# Side-chain swaps in a minibinder against a CpsD/CapB family tyrosine-protein kinase

The target was a CpsD/CapB family tyrosine-protein kinase from a Planctomycetales bacterium.

Target sequence: MLQDTARQSVSNPSPLVEWRGTDAPALRSHFAALARELHPQREGDNALAFSIGVTSCQGGEGVSTVAANLALQAAKTSDRRVLMVDANLENPGLSRQFRLAAQSGLVDCLAGRATLDECVLRLASEDSLSILPAGGCTPSEQVNCDRLDAVLDDLHENFDLLILDLPPVSELSLAVTVARRLDGVLLVISKERVTADTALRAKRRLLQNQVPLLGAVFNEYRV

Starting binder sequence: LTLDDIDDDAKKGVKFLMMIPLGKPRLIVFLLKKDDDDDDDENFVALIDELRRFVDREREEENR

Structure prediction before any mutation:
């Protein structure tokens, strides 16, 4: 962090991050329609956040692109406070895309080394959109489920919509551990990298673990 | 071609289907019904195979 706010970061607003993805007017209507179809049910005065995870079968299927665009357009087309979370701790695509690899983030909050206030960053171009980076480069660090639940509870108090960039289903159980705690999950399927049978196995693994699978994103990515 | 050209049987079990023109690659999003249908796995595979055929047909038209 630059020196102009040194030694007083505790009381200052979150630092600003520049958007580094696509933002075309044609995308607004499409992602807004998707966000409306995924729309959470809200009851009473409770500002309970709705949470959506995005995962994939094997990795490299475009998860971070989908997560970032859904989050941006949901923030632009509603009064919702939206947080995109890089939960792909082994291969943090959102953190790389936004050049936040050196930032504290989700891992550090889960470990008790940092608070959410210290790690959440706001987007400069969209006041209602924030990002929580993956954090530390400790790939073998285990997730404590009680800490995970506490972090998700805190995020639900501060944001109306959470979009989580999840690791692929093929990796260790972290993707499933986080995903089963969310209100909905989308599975990204690469046309070029993933067969229908591989996608079916990912779907079955998600459902067997009580993950609320809402649907899928078929990606034309060419390799 | 449009997504309306996709076979109605392949769209069984789907409550929402949309193509997003995110440059290249494009994305096709589908949301699943919450039905307790015994054919859910077969419908899922059939849809993925149909979407693959749909995209392959479009690419062949572009390469002419």
């Amino acid at each position: 962090m630059l020196q102009d706010t040194a030694r007083q970061s505790v009381s200052n607003p979150s630092p600003l991050v520049e958007w580094r993805g696509t933002d075309a007017p044609a995308l607004r209507s499409h992602f807004a329609a998707l966000a409306r179809e995924l729309h959470p049910q809200r009851e009473g005065d409770n500002a309970l956040a709705f949470s959506i995870g995005v995962t994939s079968c094997q990795g490299g299927e475009g998860v971070s692109t989908v997560a970032a665009n859904l989050a941006l357009q949901a923030a632009k087309t509603s009064d919702r406070r939206v947080l995109m979370v890089d939960a792909n701790l082994e291969n943090p695509g959102l953190s790389r895309q936004f050049r936040l690899a050196a930032q504290s983030g989700l891992v550090d909050c889960l470990a008790g080394r940092a608070t959410l206030d210290e790690c959440v960053l706001r987007l400069a171009s969209e006041d209602s959109l924030s990002i929580l980076p993956a954090g530390g480069c400790t790939p073998s660090e285990q997730v404590n489920c009680d800490r995970l639940d506490a972090v998700l509870d805190d995020l639900h108090e501060n944001f109306d919509l959470l979009i989580l960039d999840l690791p692929p289903v093929s990796e260790l159980s972290l993707a499933v551990t986080v995903a089963r705690r969310l209100d909905g999950v989308l599975l990204v399927i690469s046309k070029e990298r993933v067969t229908a049978d591989t996608a079916l196995r990912a779907k079955r693994r998600l459902l067997q673990n009580q993950v609320p699978l809402l649907g899928a994103v078929f990606n034309e990515y060419r390799v | 071609l449009t997504l309306d050209d996709i076979d109605d049987d392949a769209k069984k079990g789907v409550k929402f289907l949309m193509m997003i023109p995110l440059g290249k690659p494009r994305l096709i999003v589908f949301l699943l019904k919450k039905d307790d249908d015994d054919d859910d796995d077969e419908n899922f595979v059939a849809l993925i195979d149909e979407l693959r055929r749909f995209v392959d047909r479009e690419r062949e038209e572009e390469n002419r």

All structures and changes in binding described here were predicted computationally, and none was confirmed by measurement.

## Design 1: Phe30 to Trp and Leu51 to Glu

Swapping the binder's Phe30 to Trp and Leu51 to Glu gave a far poorer predicted binder than the starting sequence, which remained the parent (the best design so far). Phe30, on the binder's second strand, had formed a backbone hydrogen bond with target Ala216 and packed against it. Leu51, on the binder's helix, had rested on target Phe218.

The variant could not be placed on the target with confidence, so its contacts were unknown. A larger ring may have crowded the paired strands, and a carboxylate would be costly to bury against Phe218, but the two effects were not separated.

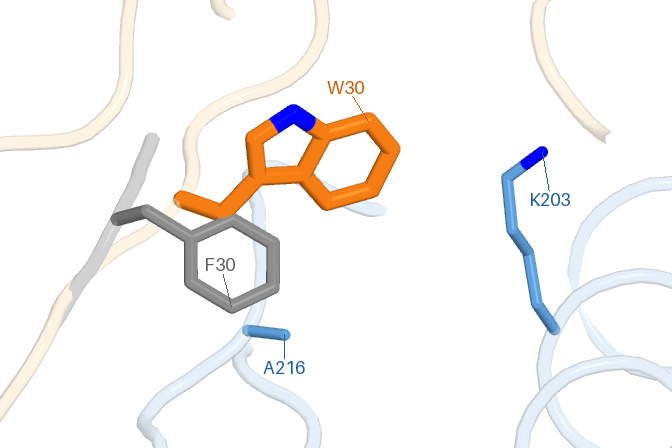
Phe30 to Trp near target Lys203 and Ala216, with the old side chain in gray, the new one in orange and target residues in blue. Only one of the repeated predictions is pictured each time, with dashes for its possible hydrogen bonds; a bond that most other predictions lack is treated as absent in the text.

## Design 2: Arg26 to Tyr and Val55 to Leu

The combination of Arg26 to Tyr and Val55 to Leu was predicted to improve binding. On the second strand, Tyr26 kept the backbone pairing with target Glu220 but gave up the arginine's salt bridge to it. On the helix, Leu55 retained the valine's contacts with target Lys191 and Glu220 and also reached Phe218.

Binder Arg52 gained contact with Phe218, while binder Ile28 stopped packing on it. Better coverage of this aromatic ring by the helix may have helped, although neither swap could be credited alone. Both were carried forward.

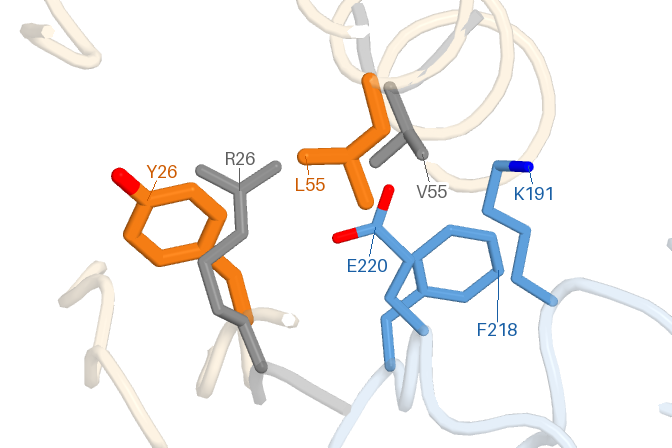
Arg26 to Tyr and Val55 to Leu, with target Lys191, Phe218 and Glu220.

## Design 3: Pro25 to Gly

Predicted binding was stronger after Pro25 was swapped to Gly, and this design became the parent. The proline, at the start of the second strand, had packed against target Glu220 and Tyr221, whereas the glycine only grazed Glu220 and Arg222. Farther along the strand, binder Leu31 and Leu32 gained contacts with target Leu34 and Leu213, respectively, while binder Met18 and Asp41 each lost some packing.

The local contacts did not explain the gain. Proline restricts backbone geometry, so its removal may have let the strand settle more comfortably against the target.

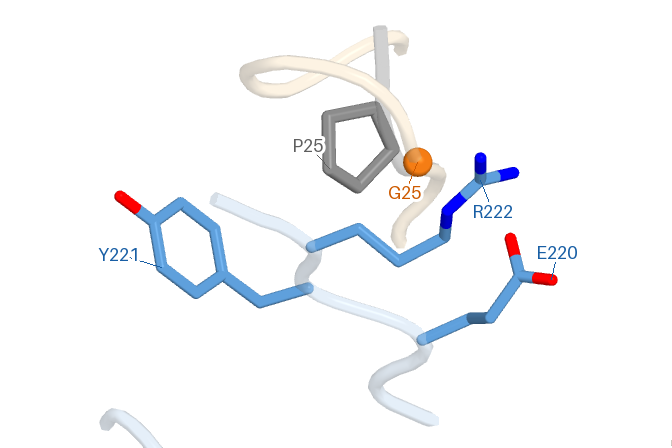
Pro25 to Gly, with target Glu220, Tyr221 and Arg222.

## Design 4: Lys24 to Trp and Phe44 to Asp

Together, Lys24 to Trp and Phe44 to Asp were predicted to be strongly deleterious, and the parent was kept. Lys24, in the loop before the second strand, had hydrogen-bonded through its backbone to target Arg222 and packed on Arg222 and Val223. Trp24 touched Tyr221 instead.

On the helix, Phe44 had lain against target Ala199, Leu200 and Lys203. Asp44 lost Ala199 and formed a salt bridge with Lys203, which binder Asp41 ceased to do. Placing a small, charged side chain on a largely nonpolar patch was a plausible cause of the loss, though the tryptophan may have contributed.

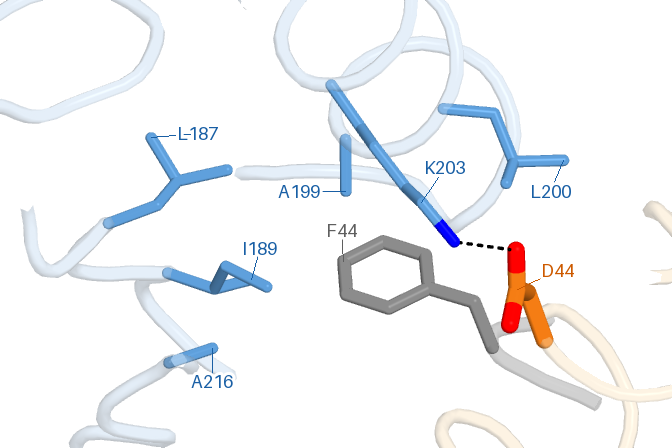
Phe44 to Asp, with target Leu187, Ile189, Ala199, Leu200, Lys203 and Ala216.

## Design 5: Met18 to Arg and Met19 to Leu

Swapping Met18 to Arg and Met19 to Leu, both on the binder's first strand, was predicted to be neutral. Met18 had packed on target His30; Arg18 hydrogen-bonded to that residue and packed on Ala33. Leu19 lost the backbone hydrogen bond that Met19 had made to His30, and binder Phe16 gained contacts with target Ala33 and Leu34. These small exchanges along the target helix may have offset one another. Neither swap was retained.

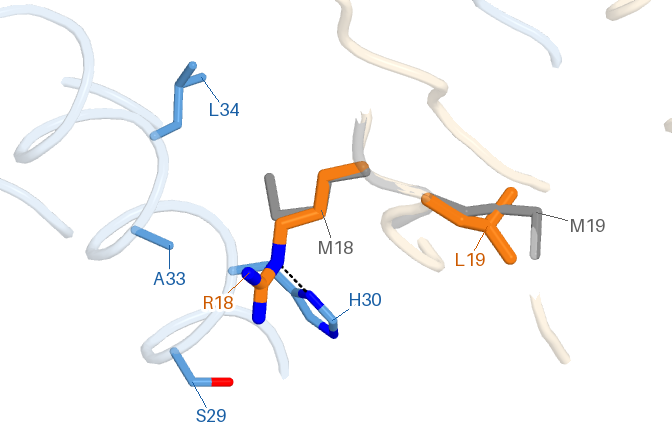
Met18 to Arg and Met19 to Leu, with target Ser29, His30, Ala33 and Leu34.

## Design 6: Gly13 to Asn and Met18 to Arg

With Gly13 swapped to Asn and Met18 to Arg, predicted binding was essentially unchanged. Binder position 13 lay in a loop and had no persistent contact with the target as either residue. Arg18 packed on target His30 as the methionine had, this time without a hydrogen bond, and binder Phe16 again reached Ala33 and Leu34. The long aliphatic portion of arginine could apparently stand in for methionine. The parent stayed in place.

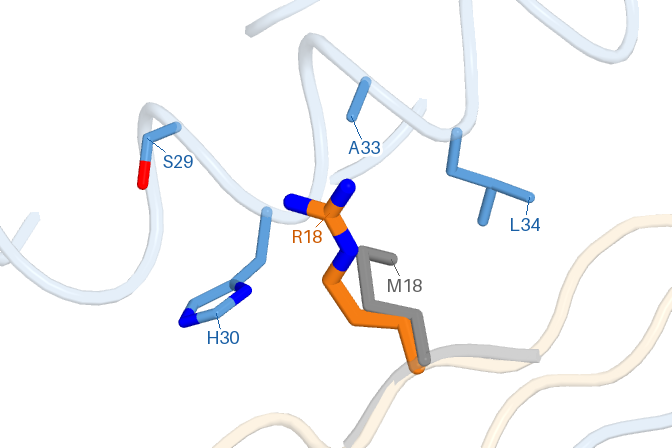
Met18 to Arg, with target Ser29, His30, Ala33 and Leu34.

## Design 7: Phe16 to Ser and Met19 to Leu

The pairing of Phe16 to Ser with Met19 to Leu was computed to be neutral and was not adopted. On the first strand, Ser16 replaced the phenylalanine's packing on target Glu37 with a hydrogen bond to it. Leu19 preserved the backbone hydrogen bond to target His30. Binder Met18 gained contacts with Ala33 and Leu34, perhaps compensating for the missing ring, while binder Ile48 lost touch with Ile189.

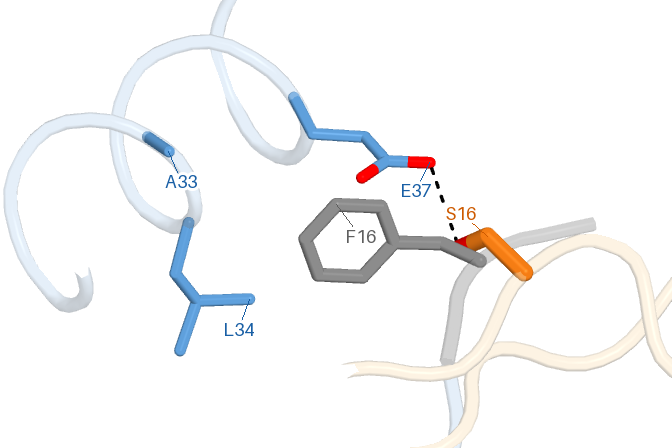
Phe16 to Ser, with target Ala33, Leu34 and Glu37.

## Design 8: Phe16 to Ser and Leu22 to Met

Swapping Phe16 to Ser and Leu22 to Met left predicted binding about level with the parent, which was retained. Ser16 again hydrogen-bonded to target Glu37, with the same shifts at binder Met18 and Ile48. At the end of the first strand, Met22 packed on target Leu27 and Tyr221, just as the leucine had. This site appeared to accept either flexible, nonpolar side chain.

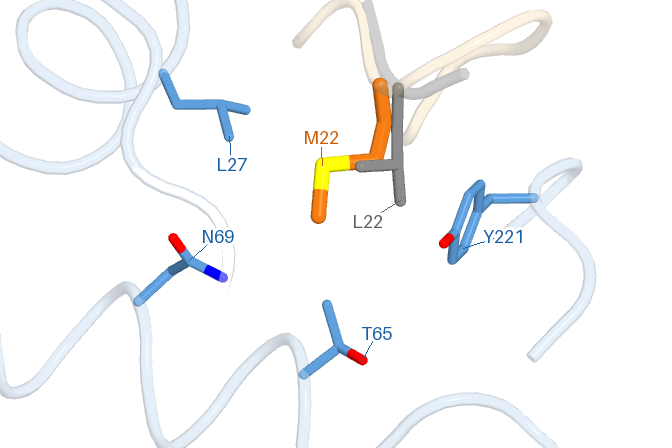
Leu22 to Met, with target Leu27, Thr65, Asn69 and Tyr221.

## Design 9: Tyr26 to Arg and Arg52 to Tyr

Tyr26 to Arg combined with Arg52 to Tyr was predicted to impair binding, so the parent was kept. Arg26 restored the salt bridge to target Glu220. On the helix, Arg52 had hydrogen-bonded to the backbone of both Lys191 and Val194 in a target loop. Tyr52 still packed on Lys191 and Phe218 but bonded only to Val194.

Binder Leu55 also lost contact with Phe218, as did Ile48 with Ile189, although Phe30 gained contact with Phe218. A guanidinium group can donate hydrogen bonds to several carbonyls at once, which a tyrosine hydroxyl cannot. That difference may have mattered, but the swap was not tested alone.

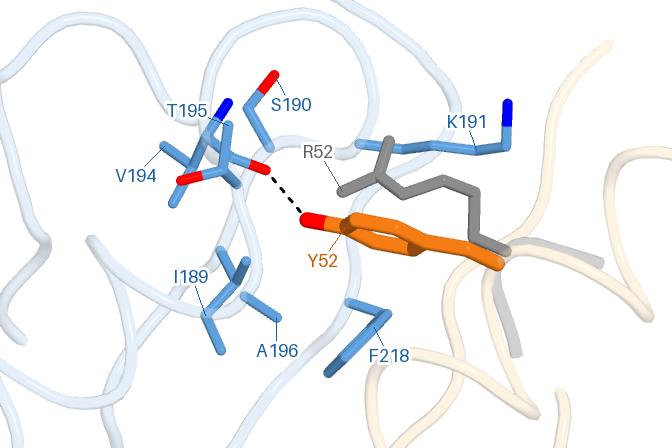
Arg52 to Tyr, with target Ile189, Ser190, Lys191, Val194, Thr195, Ala196 and Phe218.

## Design 10: Gly25 to Tyr

The single swap of Gly25 to Tyr was predicted to be neutral, and glycine was retained. The tyrosine packed on target Glu220 and Tyr221, the same residues that the original proline had touched. Since a bulky side chain fared about as well as none, the gain in design 3 more likely came from removing proline's backbone constraint than from making room.

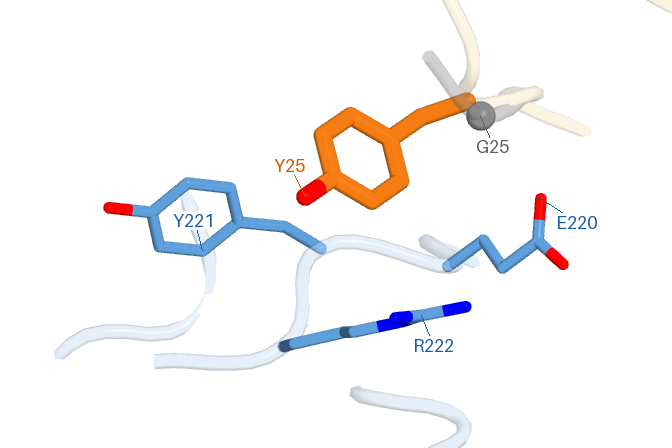
Gly25 to Tyr, with target Glu220, Tyr221 and Arg222.

## Design 11: Met19 to Leu

On its own, Met19 to Leu made no appreciable difference to predicted binding and was not carried forward. The backbone hydrogen bond to target His30 persisted, and binder Phe16 gained contact with target Leu34. Position 19 met the target through its main chain, which probably explained its indifference to this conservative swap.

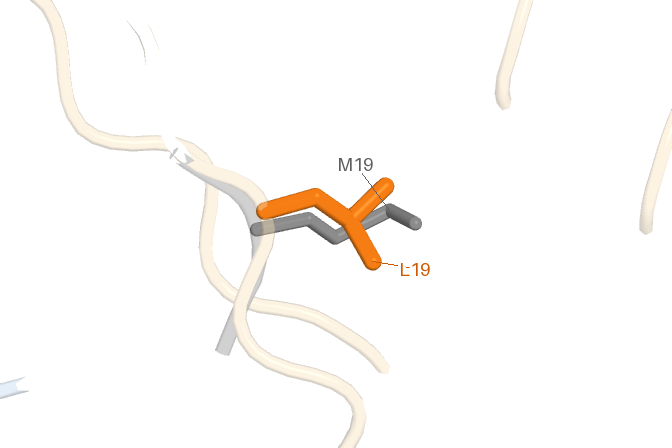
Met19 to Leu, with no target residue near enough to be drawn.

## Design 12: Tyr26 to Arg and Leu55 to Val

Returning Tyr26 to Arg and Leu55 to Val was computed to be neutral, and the parent was unchanged. Arg26 regained its salt bridge to target Glu220. Val55 contacted Lys191, Phe218 and Glu220, as the leucine had. Binder Ile28 resumed packing on Phe218, while Arg52 left that ring and lay close to the like-charged Lys191.

The advantage seen in design 2 was therefore not evident with Gly25 present, possibly because valine now reached Phe218 too. The tolerance of Arg26 here also made Tyr52 the likelier liability in design 9.

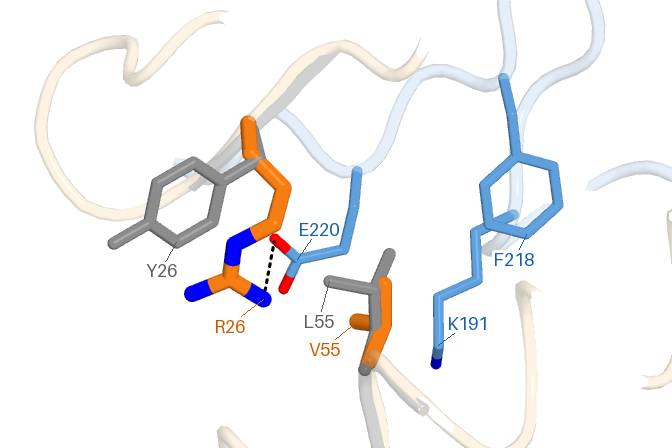
Tyr26 to Arg and Leu55 to Val, with target Lys191, Phe218 and Glu220.

## Design 13: Ile48 to Leu

Predicted binding was about the same after Ile48 was swapped to Leu. From the binder's helix, both isomers packed on target Ile189, Ala196 and Phe218. This nonpolar pocket seemed insensitive to where the side chain branched, and isoleucine was kept.

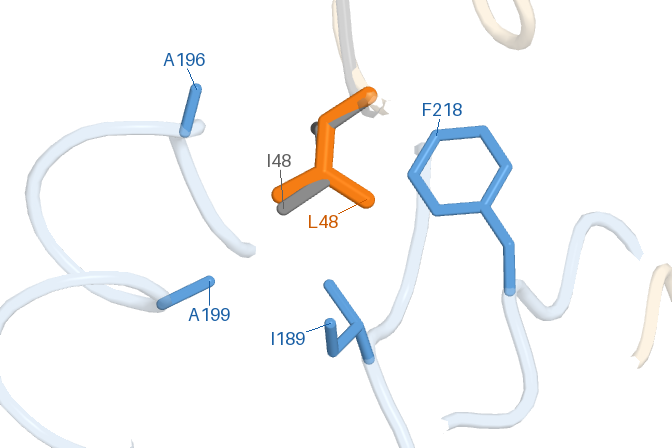
Ile48 to Leu, with target Ile189, Ala196, Ala199 and Phe218.

## Design 14: Lys24 to Gln

Lys24 to Gln was predicted to be neutral and was not adopted. The lysine's backbone hydrogen bonding to target Arg222 and its packing on Arg222 and Val223 disappeared, leaving Gln24 without a lasting target contact. Binder Met18 gained contact with Leu34, and Ile48 lost Ile189.

The loop's contacts thus appeared dispensable. This pointed toward Asp44 as the main problem in design 4, without excluding a penalty specific to tryptophan.

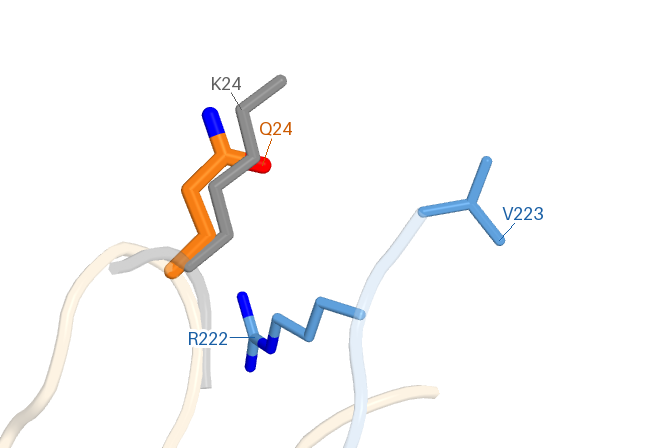
Lys24 to Gln, with target Arg222 and Val223.

## Design 15: Asp41 to Leu and Arg52 to Asn

Swapping Asp41 to Leu and Arg52 to Asn, both on the helix, was computed to be unfavorable, and the parent was kept. Leu41 packed on target Leu200 and Lys203 but could not reproduce the aspartate's salt bridges to Lys203 and Arg204. The shorter Asn52 touched only Phe218, losing the hydrogen bonds to the Lys191 and Val194 backbone.

Binder Phe44 also lost contact with Leu200, as did Ile48 with Ile189. Removing polar anchors at two points may have loosened the helix, but the share of each swap was unresolved.

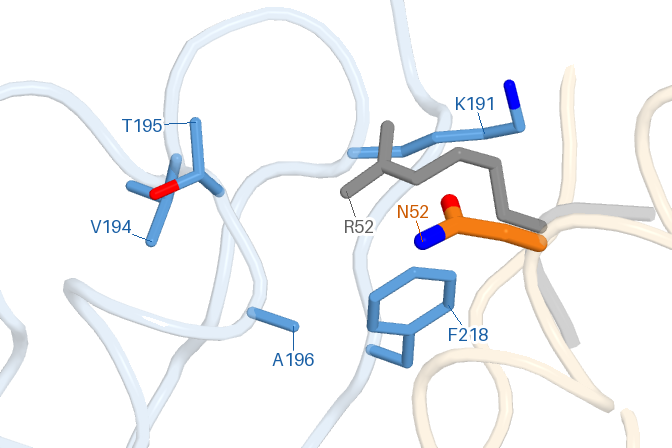
Arg52 to Asn, with target Lys191, Val194, Thr195, Ala196 and Phe218.

## Final design and preferences of the target

Design 3 was the best overall. It carried Pro25 to Gly, Arg26 to Tyr and Val55 to Leu, was a better predicted binder than the starting sequence, and had a confidently modelled interface.

Final binder sequence: LTLDDIDDDAKKGVKFLMMIPLGKGYLIVFLLKKDDDDDDDENFVALIDELRRFLDREREEENR

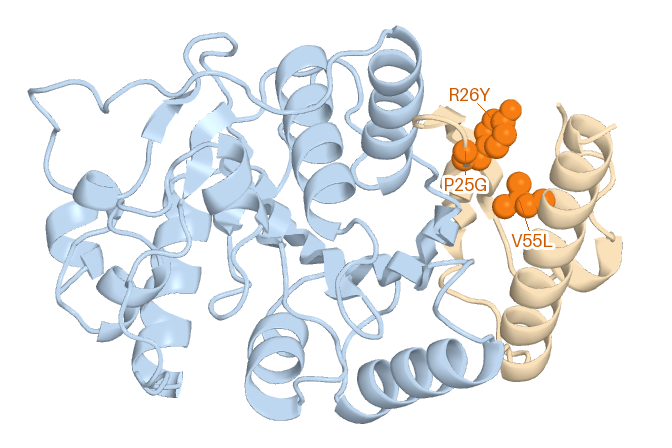
The final complex, with the target in pale blue, the binder in pale orange and side chains that differ from the start as orange spheres.

The predictions favored a binder strand that paired through the backbone of positions 26, 28, 30 and 32 with target Glu220, Phe218, Ala216 and Leu214. Nonpolar Leu27, Val29 and Leu31 on that strand covered target Val217, Leu34 and Leu38, while binder Ile20 and Leu22 met target His30, Phe31 and Leu27. Of these side chains, only Leu22 was varied, and methionine served about as well. At position 25, glycine was favored over proline, and tyrosine matched glycine.

On the binder's helix, the predictions favored nonpolar side chains facing the target's Ile189, Ala196, Leu200 and Phe218: Phe44, Ile or Leu at 48, Leu51, and Leu or Val at 55. The best design flanked them with Asp41, paired with target Lys203 and Arg204, and Arg52, bonded to the backbone of the target loop. Binder positions 13, 16, 18, 19, 24 and 26 tolerated at least one alternative.

The predictions argued most strongly against the designs that placed an acid at binder position 44 or 51, and less strongly against those that replaced Arg52. Each of these carried a second swap, so the cautions remained inferences, and Trp24, Trp30 and Leu41 were suspect as well.